# Shaping a minibinder for a PepSY domain-containing protein

The target is a PepSY domain-containing protein from Hyphomicrobiales.

Target sequence: MSRRILCVLFALACGGAPLTAQAQETPKDIIAAHVRLQGYKCDAPKSARRDAAASRPGEAVWIIACENGSYKVRLIPNMADVIEPF

Starting binder sequence: QLESAEERREFIRMYHPLPLNGELTPERRAIFRRAEEGDADAFRELIRIYSGSKRYQPFVEMWRQQLAALQ

A model of the two together, with the target as the first chain:
């Protein structure tokens, strides 16, 4: 006679659904649009960061990495962006 | 979140239409200045002006989002 029933708890790991943050357009996507607007190729932008040390009041500088290459982007009020491949 | 007026101004500048190898007219500059100040009508004007340009569609979409956030 065996009378010990081991209750096995089903602890399925709650795989959280991946948090697809509702993507608002990120800086990388809009900086890529700036690069493309000036005639440069930017495949699949990977990252963009503001370069605070290079920025001036009214002239933000961004560093963007695209699959095909990287760019330094200077946003100048009222004028075309300055795009510098590196 | 952007807190200073300067930081907000720089953020909004990411959405300026940027003419290929050119500069904005004084009239267009005035519209962008109003948009930087949060004027909803300025965003409507920008959307109207640029909605027919495939090149500017990413900017038009962002202006639509800014306009919706103001309402």
């Amino acid at each position: 006679m065996s009378r010990r029933i081991l209750c096995v708890l089903f602890a399925l790991a709650c795989g959280g659904a991946p948090l697809t943050a509702q993507a608002q357009e990120t800086p990388k996507d809009i900086i890529a649009a700036h690069v493309r607007l000036q005639g440069y190729k930017c495949d699949a932008p990977k990252s963009a960061r503001r370069d605070a040390a290079a920025s001036r009041p009214g002239e933000a500088v961004w560093i963007i990495a695209c699959e095909n290459g990287s760019y330094k982007v200077r946003l100048i009020p009222n004028m075309a962006d300055v795009i510098e491949p590196f | 979140q952007l807190e200073s007026a300067e930081e907000r101004r720089e953020f909004i500048r990411m959405y300026h239409p940027l003419p290929l190898n050119g500069e904005l007219t004084p009239e267009r500059r005035a519209i962008f200045r109003r948009a930087e100040e949060g004027d909803a009508d300025a965003f409507r004007e920008l959307i109207r002006i640029y909605s027919g340009s495939k090149r500017y569609q990413p900017f038009v979409e962002m202006w639509r989002q800014q306009l919706a956030a103001l309402q």

All structures and binding effects described here are predicted by computer, not measured in a laboratory.

## Contacts from the loop and helices

What does N21H do in the binder's loop, where N21 only grazes target Q38 and A80? The mutant ranks about level with the starting design, which remains the reference, meaning the best design so far and the basis for the next mutant. H21 grazes A80, and the binder repositions so that its R13 gains a hydrogen bond to the target's M79 backbone and a salt bridge with D81. These additions bring no net advantage.

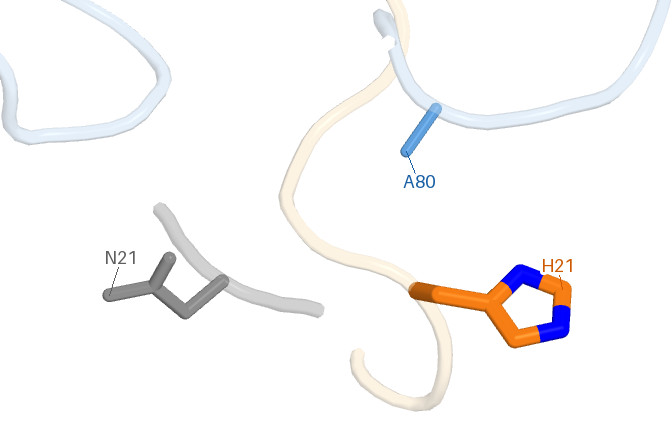
N21H near target A80, with the old binder overlaid on the new pose, the old side chain in gray, the new one in orange and the target in blue. Dashes in these pictures mark polar contacts in a single prediction; the text counts only contacts that most of the models share.

Binder R55, in helix 4, rests against target L37, so how does R55Y fare? It is a poorer predicted binder. The mutant cannot be placed reliably on the target, which leaves its contacts unknown. Possibly a rigid ring fits beside L37 less easily than arginine's flexible chain.

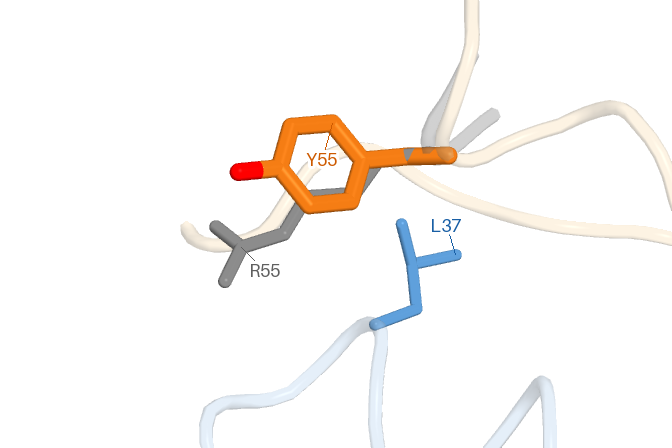
R55Y shown with target L37.

M14, in binder helix 1, nestles against target P27, I30, W62 and L75, while its backbone hydrogen-bonds to H34. What follows from M14Q? Predicted binding is weaker, and no dependable arrangement of the complex emerges. Glutamine is close to methionine in size, so its polar amide is the likely difficulty on this hydrophobic patch.

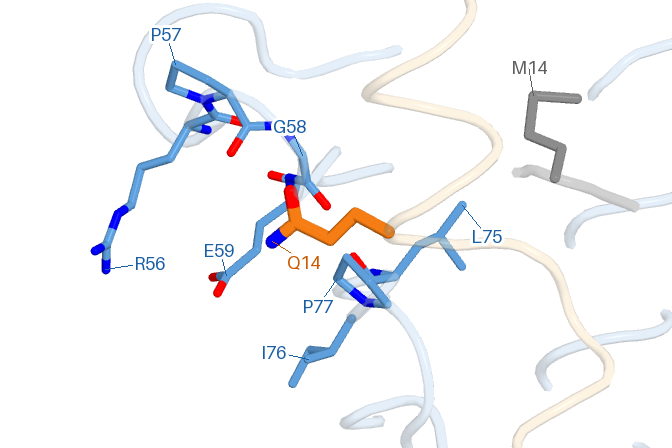
M14Q overlaid on the earlier design's pose, with target R56 to E59 and L75 to P77.

Does the charge reversal E23R matter in the binder's loop, where E23 lies against target M79? The ranking is essentially unchanged, and the reference keeps E23. The binder settles differently, and R23 finds no lasting partner, suggesting that the glutamate's contact with M79 is not essential.

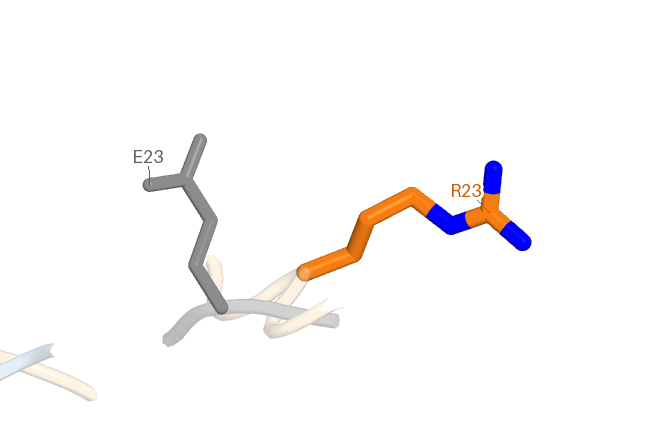
E23R with the old binder overlaid on the new pose and no target residue near enough to draw.

## Around target H34

Binder loop residue L18 lightly brushes target H34, L37, Q38, M79 and D81. What is the effect of L18P? The mutant ranks higher and becomes the reference. The binder adjusts its position, and P18 sits closely against H34, L37, A80 and D81. Proline's compact ring restricts the backbone, which may hold the loop in a shape that suits this surface.

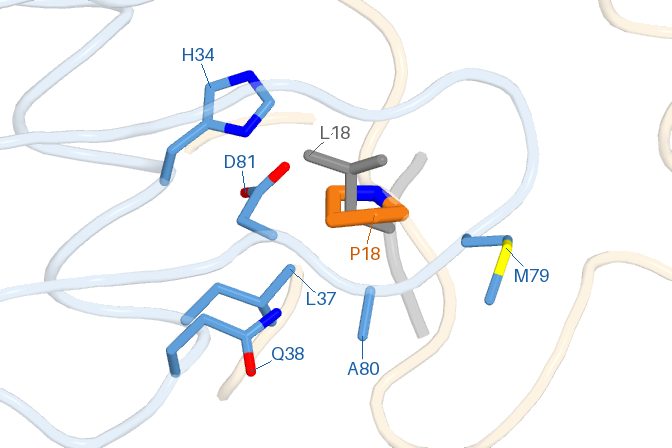
L18P among target H34, L37, Q38, M79, A80 and D81.

Nearby in the binder's loop, H16 makes only glancing contact with target H34. How does H16Q compare? Predicted binding is much stronger, and the mutation joins L18P in the reference. The binder moves on the target, yet Q16 still only skims H34. The contacts do not explain so large a gain.

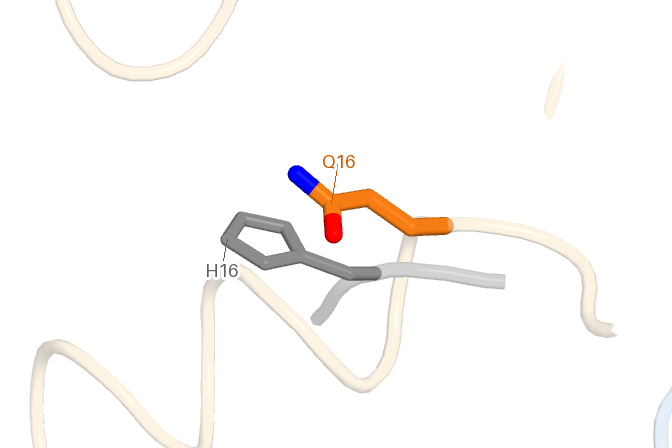
H16Q, with no target residue near enough to draw.

Binder M14 now lies against target P27, I30, I31 and W62 and retains its backbone hydrogen bond to H34. What happens with M14D? The mutant ranks far lower, and its placement on the target is uncertain. Aspartate is short and charged, so it probably cannot fill methionine's space, and burying it among nonpolar groups would mean shedding tightly held water.

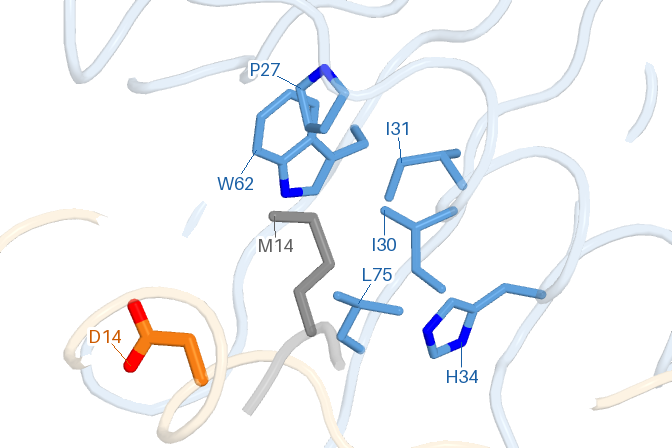
M14D overlaid on the earlier design's pose, with target P27, I30, I31, H34, W62 and L75.

## Helix 1 and the adjoining loop

E10, in binder helix 1, forms a salt bridge with target R50 and touches A60. What does E10F change? It is predicted to destabilize the complex greatly. F10 leans on R50, G58 and A60, but the salt bridge is gone, and in the altered pose binder F59 loses contact with target I30. Packing by an aromatic ring appears to be a poor substitute for the charge pair.

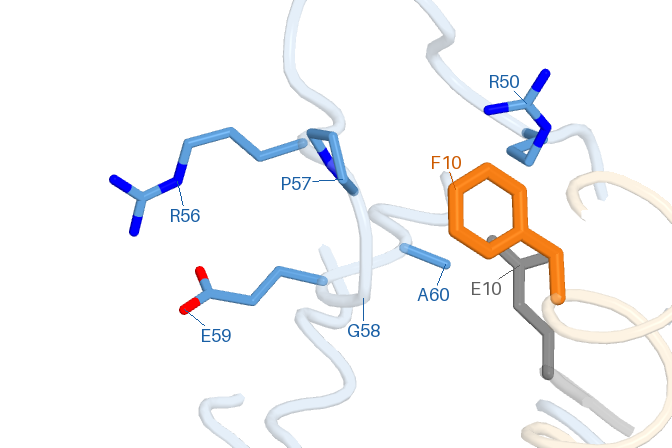
E10F beside target R50 and the stretch from R56 to A60.

Binder loop residue L24 rests on target N78, and their backbones share a hydrogen bond. How does L24F turn out? It is a poorer predicted binder. F24 still touches N78, but without the hydrogen bond. As the binder moves, its P18 leaves target H34, its P19 trades A80 for N78, and its G22 loses a backbone bond to A80. The bulkier ring may push the loop out of alignment.

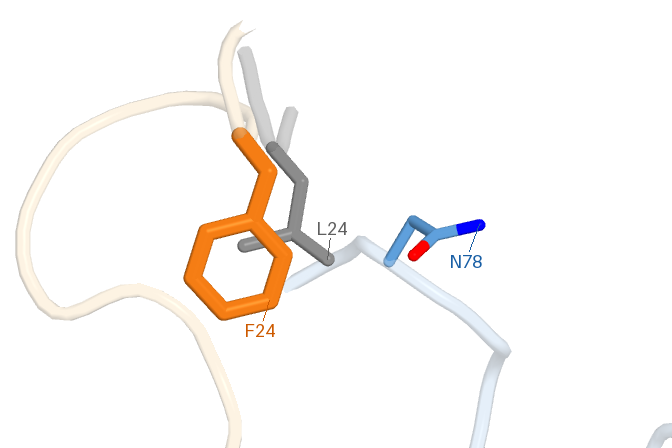
L24F next to target N78.

What if M14G removes the helix 1 side chain that meets target P27, I30, I31 and W62, at a position whose backbone bonds to H34? Predicted binding is far weaker, with no trustworthy pose to inspect. Glycine offers nothing to cover the hydrophobic patch and may also loosen the helix. Taken with glutamine and aspartate, it points to lost nonpolar packing as the shared problem.

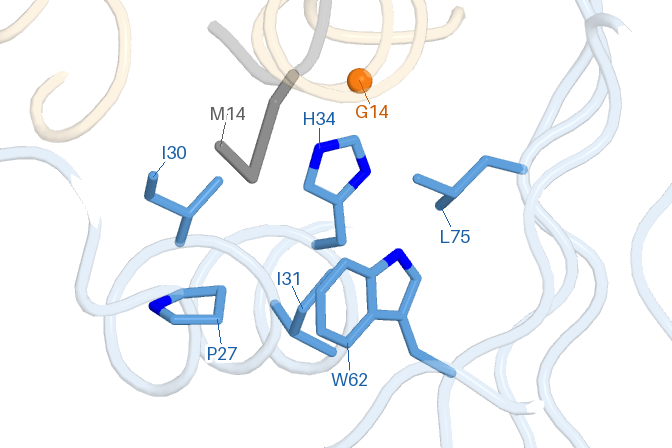
M14G with target P27, I30, I31, H34, W62 and L75.

P19, in the binder's loop, sits against target M79 and A80. Where does P19L rank? It falls far below the reference. The binder takes up a different position, with L19 touching N78 instead. Leucine is also nonpolar, so proline's shape and backbone restraint are probably what matter here.

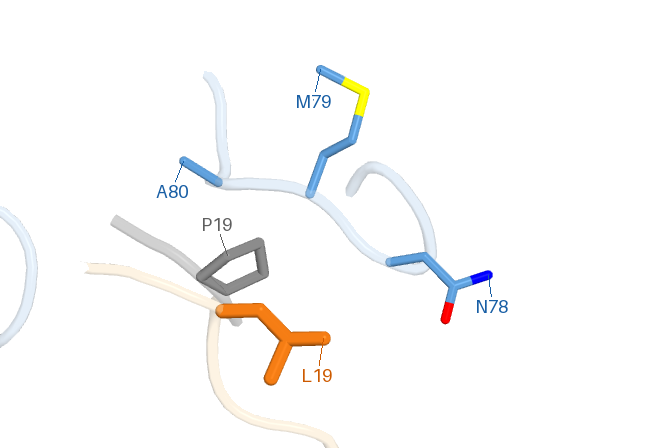
P19L alongside target N78, M79 and A80.

Binder E7, in helix 1, has no persistent contact with the target. Does E7Q make a difference? The mutant is a much poorer predicted binder. Q7 has no regular partner either, so direct contacts offer no explanation. The negative charge might support the binder's own fold or act over a longer range, but this is conjecture.

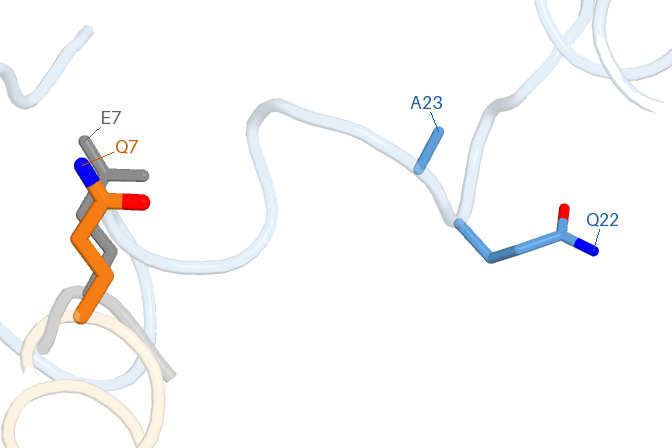
E7Q with target Q22 and A23.

In the reference, binder loop residue P18 lies against target H34, L37 and D81. What comes of P18F? The mutant ranks lower. In a changed pose, F18 meets N78, M79 and A80, and its backbone hydrogen-bonds to Q38. Binder P19 loses M79 and A80, while binder L20 moves from L37 to Q38. Proline outranks both leucine and phenylalanine here, suggesting that a compact, constrained residue fits best.

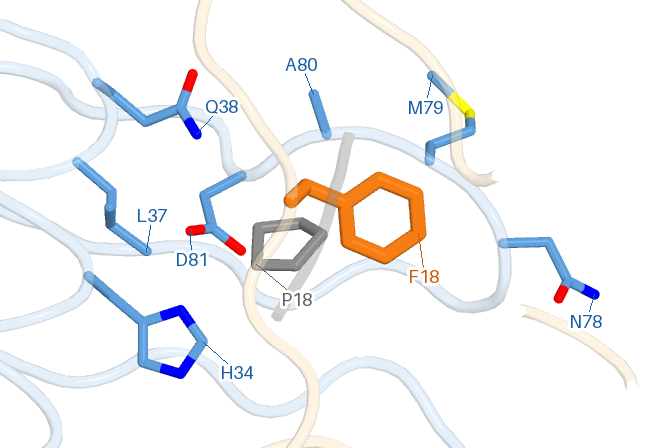
P18F among target H34, L37, Q38 and N78 to D81.

## The helices facing target E25 to H34

E61, in binder helix 4, makes no sustained contact with the target. What does the charge reversal E61R do? It is predicted to stabilize the complex and is carried forward with L18P and H16Q. R61 forms a salt bridge with target E25. The gain plausibly comes from placing a long, positive side chain within reach of an acidic residue that glutamate would tend to repel.

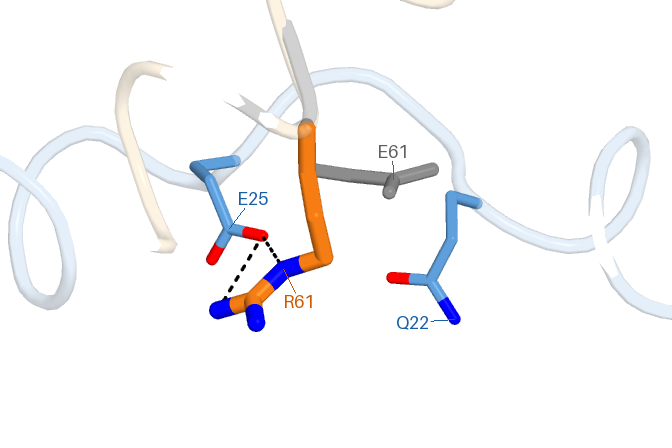
E61R near target Q22 and E25, with the old binder overlaid on the new pose.

With R61 in place, binder M14 contacts target P27, I30, I31, W62 and L75, and its backbone still bonds to H34. How does M14D behave in this setting? Predicted binding is again weaker. The binder is displaced, D14 merely brushes L75, and binder E10 loses both its salt bridge with R50 and its contact with A60. A new hydrogen bond from the binder's Q16 backbone to H34 and a contact between its P19 and N78 apparently cannot make up for these losses.

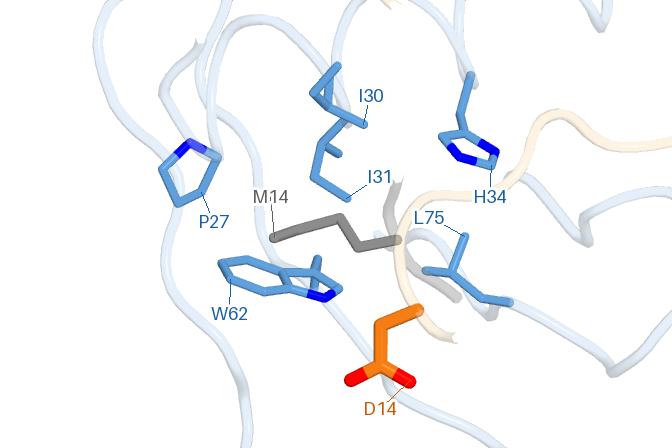
M14D with target P27, I30, I31, H34, W62 and L75.

## The loop along target N78 to A80

The backbone of binder G22 hydrogen-bonds to that of target A80. What is the result of G22Y? The mutant ranks far lower. Y22 finds no stable contact, and the binder shifts. Its P19 and L24 lose their backbone bonds to Q38 and N78, respectively, and its E23 leaves M79, although P18 now touches Q38 and P19 touches N78. Glycine probably permits a close approach or a backbone turn that tyrosine cannot match.

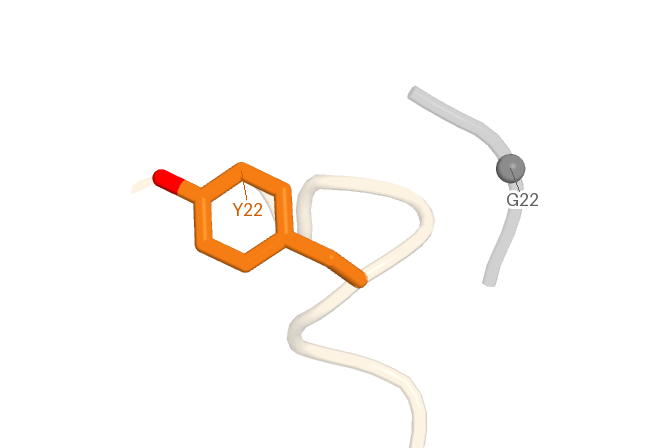
G22Y with the old binder overlaid on the new pose and no target residue near enough to draw.

Next door in the binder's loop, N21 only skims target A80. How does N21L fare? It is a much poorer predicted binder. L21 has no consistent partner, the pose changes, and binder P19 loses its backbone hydrogen bond to Q38. Since histidine is tolerated here in the starting design, a polar side chain may help maintain the loop's shape in a way that leucine cannot.

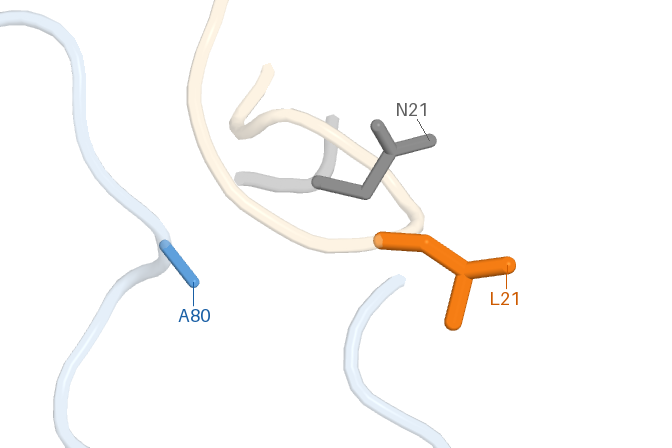
N21L near target A80.

Binder P19 lies against target M79 and A80, and in this reference its backbone also hydrogen-bonds to Q38. What does P19H bring? Predicted binding is far weaker. H19 makes backbone-to-backbone hydrogen bonds with M79 and A80, and the repositioned binder gains a Q16 backbone bond to H34 and a P18 contact with Q38. However, its L20 leaves L37, G22 loses its bond to A80, and E23 leaves M79. As with leucine, replacing this proline seems to disturb how the loop sits on the target.

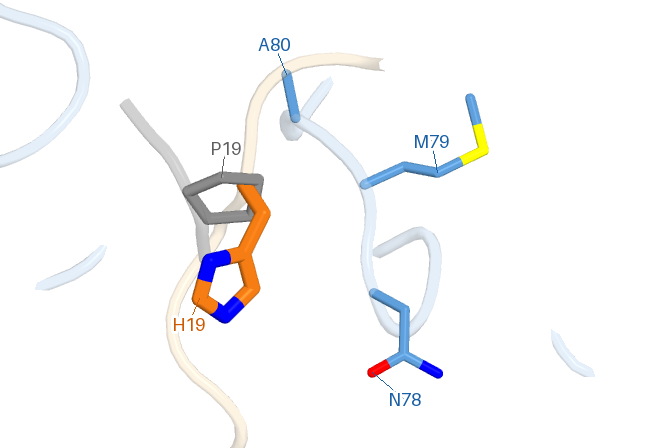
P19H alongside target N78, M79 and A80.

## The whole interface

The best design overall carries H16Q, L18P and E61R. It ranks far higher than the starting design, and its interface is predicted with confidence.

Final binder sequence: QLESAEERREFIRMYQPPPLNGELTPERRAIFRRAEEGDADAFRELIRIYSGSKRYQPFVRMWRQQLAALQ

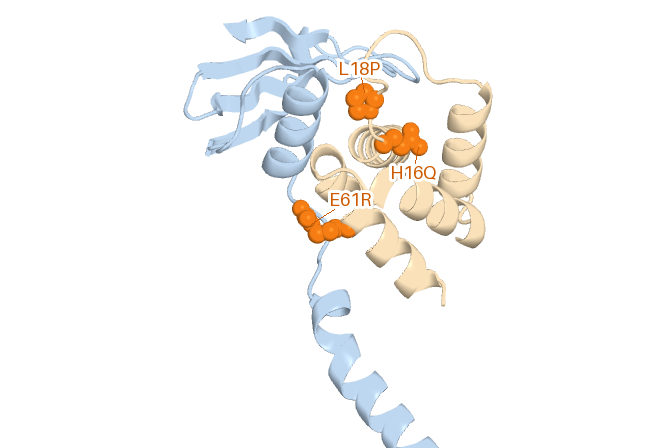
The final complex, with the target in pale blue, the binder in pale orange and the side chains that differ from the start as orange spheres.

The predictions favor a hydrophobic center flanked by charge pairs. Binder M14 covers target P27, I30, I31, W62 and L75, and methionine outranks every polar, charged or minimal replacement tried. Binder Y15, L20, R55, Y56, P58 and F59 extend the packing across target I30, A33, H34 and L37, though among these only position 55 is tested, with arginine preferred to tyrosine. On the flanks, the predictions favor an acidic residue at binder position 10 for target R50 and arginine at 61 for target E25.

In the binder's loop, the favored residues are prolines at 18 and 19, a polar residue at 21, glycine at 22 and leucine at 24. This combination accompanies backbone hydrogen bonds to target Q38, N78 and A80, while position 23 tolerates either charge. Glutamine at 16 and glutamate at 7 are strongly preferred to the alternatives compared, despite making little or no direct contact.

For stronger predicted binding, avoid stripping the nonpolar side chain from position 14, removing the negative charge at 7 or 10, placing leucine at 21, or adding bulk at 18, 19, 22 or 24. Judge any new contact together with those it displaces elsewhere in the interface.